Designing a nanobody against the UPF0102 protein HMPREF9625_00433

The starting design is a nanobody that lays its three CDR loops and part of its framework against a helix and nearby surface of the target, the Lachnospiraceae UPF0102 protein HMPREF9625_00433. All structures and outcomes here are computed rather than measured, so real binding may differ.

Target: MQSNKAKNTHLLGEKYENMAVEYLEAMGYSILERNARFHHLETDIIARDGEYLCFIEVKGRKSGSLSSPYEAVSPKKIRFLRTMAEGYLVKQHLSLYDTLCRFDVLCILGEEIELIKNAF

Starting nanobody: QWQLVESGGGLVQAGGSLRLSCTASGFIFEDYTMGWYRQTAGNEREWVAWISVDDYPFYADSVKGRFTISRDNAKNTVYLQMNSLKPEDTAVYYCAALNIFDTAPEKRVYWGQGTPVTVSS

Here is the predicted structure of the unmutated complex.
Amino acid sequence: MQSNKAKNTHLLGEKYENMAVEYLEAMGYSILERNARFHHLETDIIARDGEYLCFIEVKGRKSGSLSSPYEAVSPKKIRFLRTMAEGYLVKQHLSLYDTLCRFDVLCILGEEIELIKNAF
Amino acid sequence: QWQLVESGGGLVQAGGSLRLSCTASGFIFEDYTMGWYRQTAGNEREWVAWISVDDYPFYADSVKGRFTISRDNAKNTVYLQMNSLKPEDTAVYYCAALNIFDTAPEKRVYWGQGTPVTVSS
């Protein structure tokens, strides 16, 4: 039997991801994968923005939160995401040195959305 | 000035083994995915293997099960252990350092000078 807190957390995460996809599509991105996994590695959204293959982290906060969505990408998480990107390139038979890759962060505060291209 | 120096190439009989080494300097080795590529005359360079900054290896299908890539960050060195060699593995093998997320294009890829490998039948 699932707890109400765990179910509510899952629904809130789906809300932010759905908002992110809608926003990215409106900005001209083509969504390729959601919740992509490679072994123990995971990224929220993989999408194309023109020539760029983008690996996108979604960070959501409720309205009135005092914590910044910009603070939290640790060096360990960055290395994790690079390995995920490399695994995706292998899976898609894409050249590592010929493929333009980018990490983007999509910050959601309440209903306000900010997309940070080339975040790291 | 950065450098990538390959060693360990040579002539070997089919079924034999070689271990290639590539020692790096002049850049932060731990920030780079390290890889091996190979090239025959008149052809494009072919990807062989990568090893990520997190020590996770990737292999081309043609070498899986026969080649093993590894890195030693303390020695700034990447290795390619090549077992069960075939004449088709004959090529010049190039070390590469790759960081395609760097905003400075000249720092995204470094190539070594190459080390020739010949596998005789």

Numbering is sequential along each chain, not by an antibody scheme. The binder's CDR2 covers target Arg79, Thr83, Glu86, Gly87 and Val90 on the helix, plus Phe38 and His39. CDR1 hydrogen bonds to target Arg82 and Glu86, while CDR3 reaches target Arg82, Ala85, Leu96, Tyr97 and the strand from Cys101 to Phe103. Each step swaps binder residues in the best design so far, called the reference.

1. Is D54I likely to strengthen binding? Yes, likely. In CDR2, Asp54 forms a salt bridge with target Arg79. Isoleucine gives that up but still lies against Arg79 and also reaches target Phe80 and Thr83, suggesting that its fit is worth more than the charge pair. This becomes the reference.

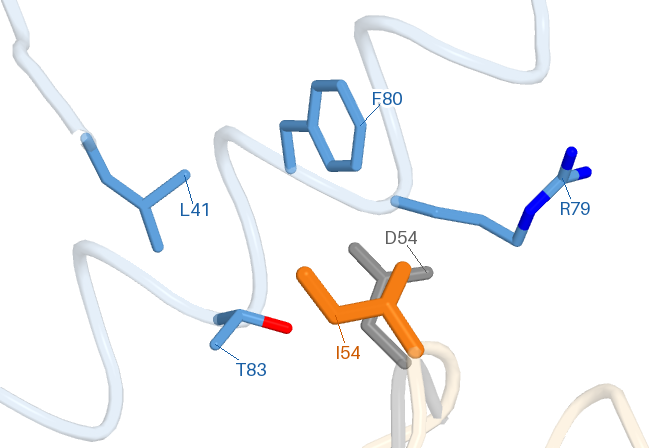
D54I, with the old side chain gray, the new one orange, and target Leu41, Arg79, Phe80 and Thr83 blue. Throughout, dashed lines are the polar contacts of just the one model drawn; the discussion ignores those that don't recur across predictions.

2. What happens to affinity when D31Y and I54L are introduced? Predicted affinity falls. In CDR1, Tyr31 only grazes target Arg82, losing the backbone hydrogen bond of Asp31. Leu54 adds target Leu41 to isoleucine's contacts, but binder Phe58 leaves target Thr83. Either swap could be responsible, and neither is kept.

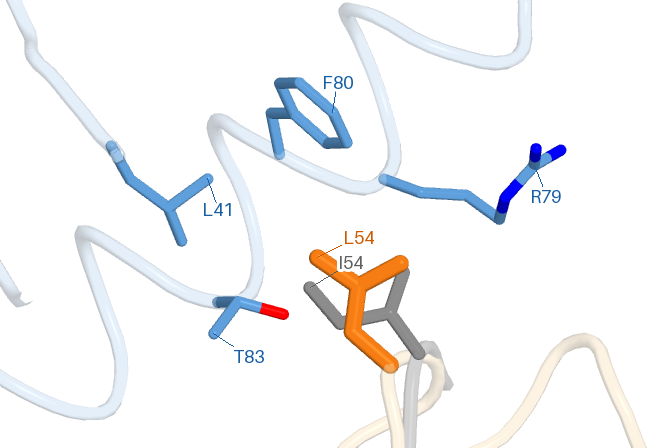
I54L beside target Leu41, Arg79, Phe80 and Thr83.

3. Does I54L with R108L improve, impair or maintain binding? It likely impairs it. Arg108 in CDR3 just brushes target Leu100, and Leu108 makes no lasting contact. Leu54 again reaches target Leu41, while binder Tyr56 loses its hydrogen bond to target His39. Two setbacks sharing I54L hint that isoleucine's branching fits better, though leucine is never tested alone.

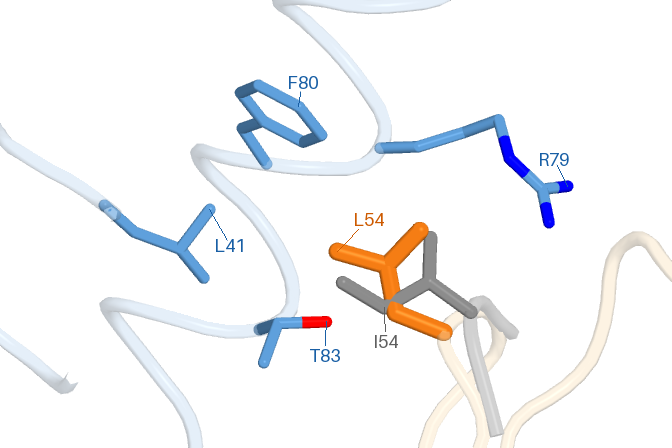
I54L among target Leu41, Arg79, Phe80 and Thr83.

4. Is the variant with V53W and F58Q a tighter or looser binder than the reference? Far looser, by prediction, with no reliable placement on the target. In the reference's CDR2, Val53 touches target Arg79, and Phe58 lies between target Phe38 and the helix. Tryptophan may crowd the helix, or glutamine may poorly replace the buried ring.

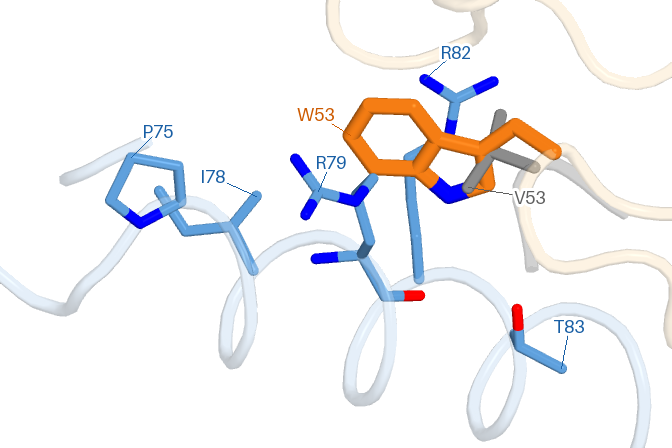
V53W laid onto the earlier design's pose, near target Pro75, Ile78, Arg79, Arg82 and Thr83.

5. Are I54D and K107R likely to strengthen binding? No, they probably weaken it. Asp54 regains the salt bridge with target Arg79 but loses isoleucine's contact with target Thr83. Neither lysine nor arginine at CDR3 position 107 holds the target steadily here. Given step 1, aspartate is the likelier cause.

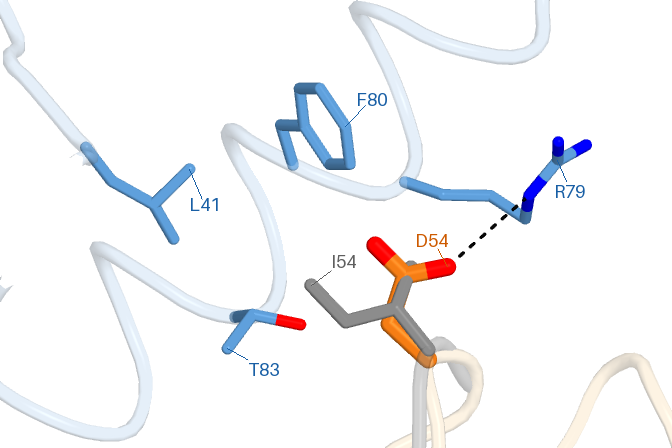
I54D beside target Leu41, Arg79, Phe80 and Thr83.

6. What happens to affinity when L98Q and F101T enter CDR3? It is predicted to rise. Gln98 stays against target Leu96 but lacks the backbone hydrogen bond of Leu98 to target Arg82. The smaller Thr101 keeps target Arg82 and Phe103, gives up Phe55, Ala85, Cys101 and Arg102, and gains Phe120. Binder Ile100 now touches target Arg82, and binder Trp50 reaches target Leu89. Removing bulk may let the interface settle, though neither swap can be credited alone. Both join Ile54 in the new reference.

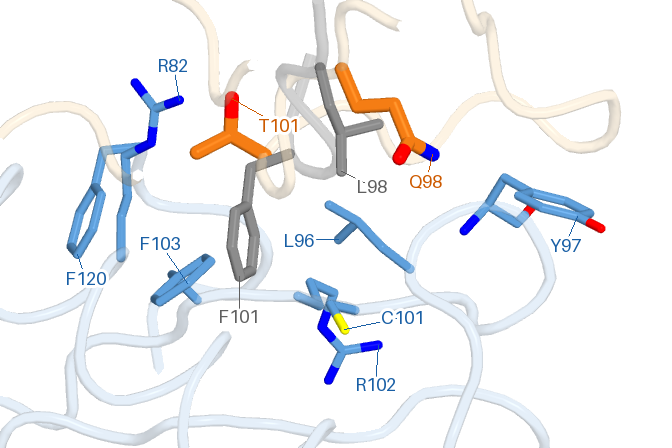
F101T and L98Q with target Arg82, Leu96, Tyr97, Cys101, Arg102, Phe103 and Phe120.

7. Does Y56P improve, impair or maintain binding? It likely impairs it severely, and no dependable bound arrangement emerges. Tyr56 in CDR2 rests against target Phe38, His39 and Thr83 and hydrogen bonds to His39. Proline lacks both the aromatic ring and the hydroxyl, and its rigid backbone may distort the loop.

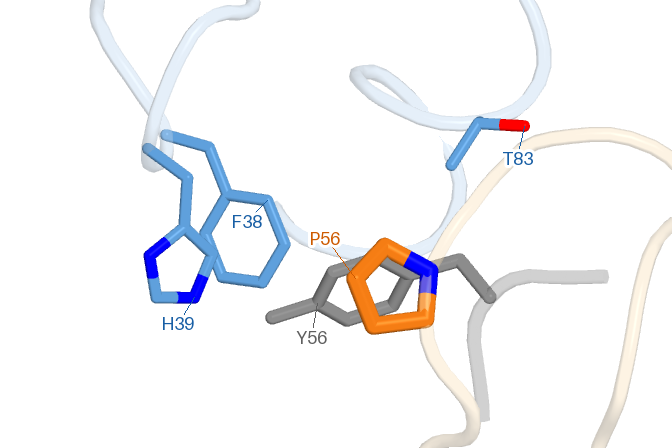
Y56P laid onto the earlier design's pose, near target Phe38, His39 and Thr83.

8. Do F58L and K107R make a tighter or looser binder? Looser, as modelled. Leu58 keeps target Phe38 and Val90 but loses Thr83, Glu86 and Gly87. In this reference, Lys107 hydrogen bonds to the backbone of target Thr99 and touches target Leu100, whereas Arg107 does neither. Both losses may matter.

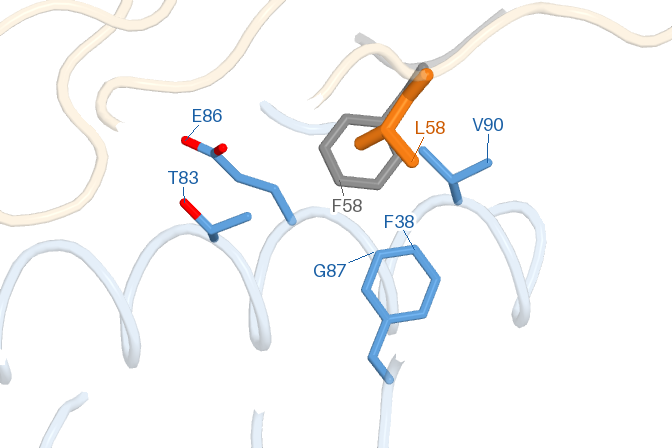
F58L beside target Phe38, Thr83, Glu86, Gly87 and Val90.

9. Are S52H and T103W likely to strengthen binding? No, they probably weaken it greatly, leaving the nanobody's position uncertain. Ser52 in CDR2 hydrogen bonds to target Thr83, and Thr103 in CDR3 nestles against target Tyr52 and Arg102. Both replacements are much larger, so crowding at either site is plausible.

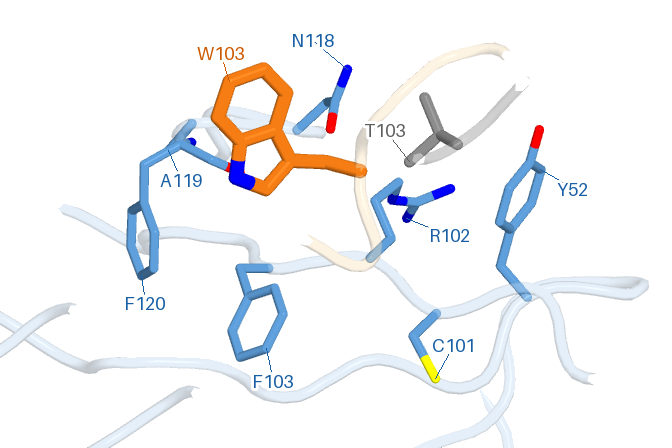
T103W laid onto the earlier design's pose, near target Tyr52, Arg102, Asn118 and Phe120.

10. What happens to affinity with T33E? Predicted affinity holds about steady. Thr33 in CDR1 hydrogen bonds to target Glu86. Glutamate instead forms a salt bridge with target Arg82 but brings its negative charge close to Glu86, so attraction and repulsion may cancel. The reference keeps threonine.

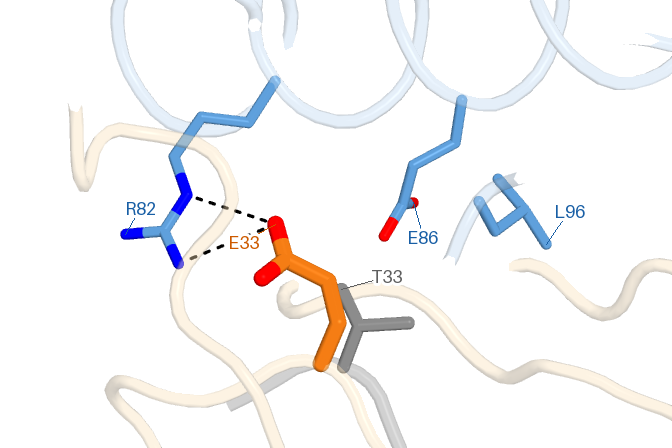
T33E with target Arg82, Glu86 and Leu96.

11. Does D31E improve, impair or maintain binding? It likely maintains it. Both residues hydrogen bond to target Arg82 through their backbone, so a longer acidic side chain presumably changes little. Asp31 stays.

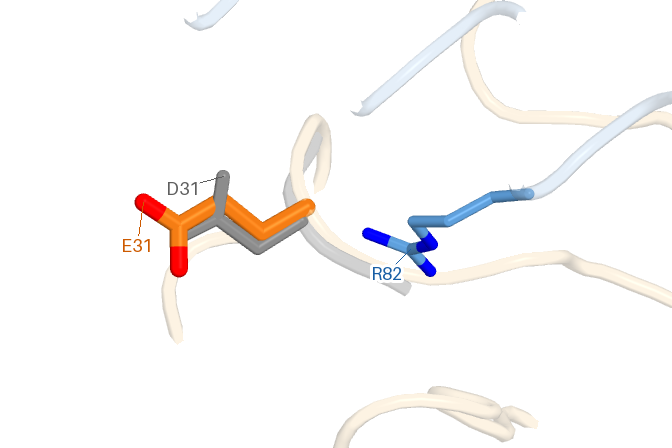
D31E beside target Arg82.

12. Is the variant with F58Y and N99R tighter or looser than the reference? It is expected to be looser. Tyr58 keeps phenylalanine's contacts and adds hydrogen bonds to the backbone of target Thr83 and Gly87. In CDR3, however, Arg99 loses the hydrogen bond that Asn99 makes to target Arg82, and binder Asp31 and Thr101 also lose contacts there. Repulsion between the arginines is one possible cause, but the swaps cannot be separated.

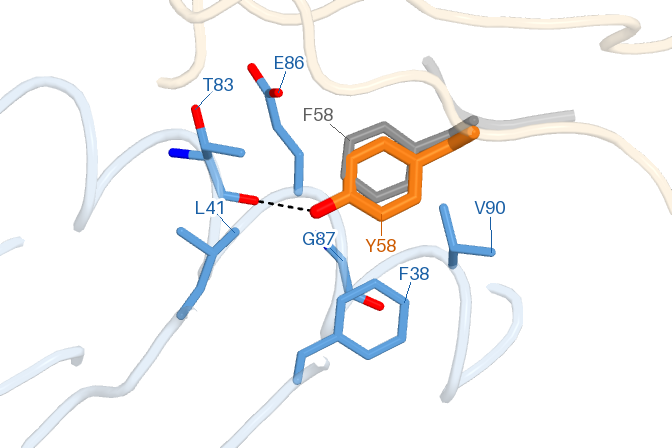
F58Y among target Phe38, Leu41, Thr83, Glu86, Gly87 and Val90.

13. Is F58W likely to strengthen binding? No, it probably weakens it. Tryptophan keeps most of phenylalanine's neighbours but loses target Thr83, while binder Thr103 comes away from target Tyr52 and Arg102. The larger ring may shift how the whole nanobody sits.

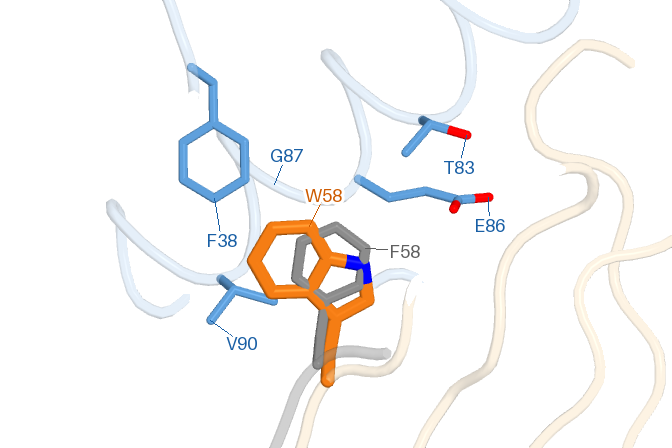
F58W beside target Phe38, Thr83, Glu86, Gly87 and Val90.

14. What happens to affinity when W50S is introduced? Computed affinity stays about level. Trp50 in CDR2 covers target Glu86, Leu89, Val90 and Leu96, whereas serine scarcely reaches Leu96. Framework Trp47 picks up that leucine and may partly compensate, but the contacts do not fully explain the tolerance. Trp50 is retained.

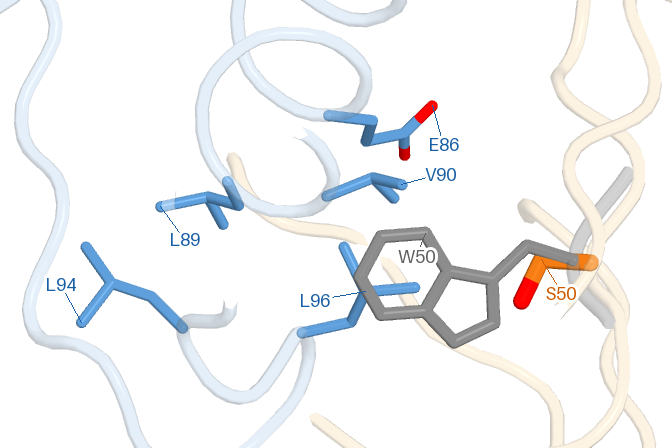
W50S with target Glu86, Leu89, Val90, Leu94 and Leu96.

15. Do Y56T and T103Q improve, impair or maintain binding? They likely maintain it. Thr56 keeps target Phe38 and Thr83 but loses His39. Gln103 trades target Tyr52 and Arg102 for contact with Asn118 and a hydrogen bond to the backbone of Cys101. Gains may offset losses, and the result suggests that proline's cost in step 7 goes beyond removing tyrosine. Neither swap is kept.

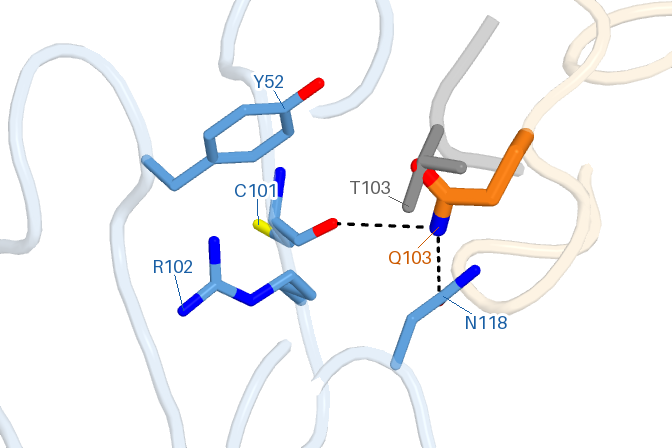
T103Q with target Tyr52, Cys101, Arg102 and Asn118.

The best design is the reference from step 6, carrying D54I, L98Q and F101T. It is predicted to bind far better than the start, with moderate confidence in the modelled interface.

Final nanobody: QWQLVESGGGLVQAGGSLRLSCTASGFIFEDYTMGWYRQTAGNEREWVAWISVIDYPFYADSVKGRFTISRDNAKNTVYLQMNSLKPEDTAVYYCAAQNITDTAPEKRVYWGQGTPVTVSS

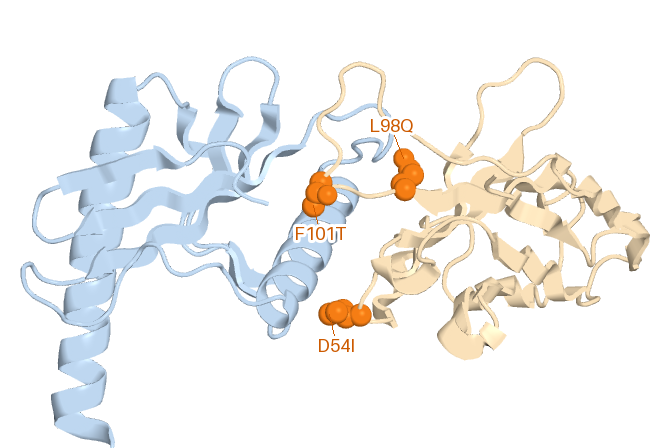
The final complex, with the target pale blue, the binder pale orange and the side chains that differ from the start as orange spheres.

For this target, the predictions favor a close fit of CDR2 against the helix. That means isoleucine at binder position 54 over target Arg79, Phe80 and Thr83, and phenylalanine at 58 between target Phe38 and the helix. Target Arg82 is held by the binder's Asp31 backbone and Asn99, with Ile100 bridging helix and strand. Beside them, the polar pair Gln98 and Thr101 is preferred to leucine and phenylalanine. Binder positions 31, 33 and 50 tolerate some change.

The predictions disfavor aspartate at binder position 54, proline at 56 and tryptophan at 58. Less certainly, because the swaps come in pairs, they also argue against leucine at 54, other replacements at 58, arginine at 99, and bulky rings at 52, 53 or 103.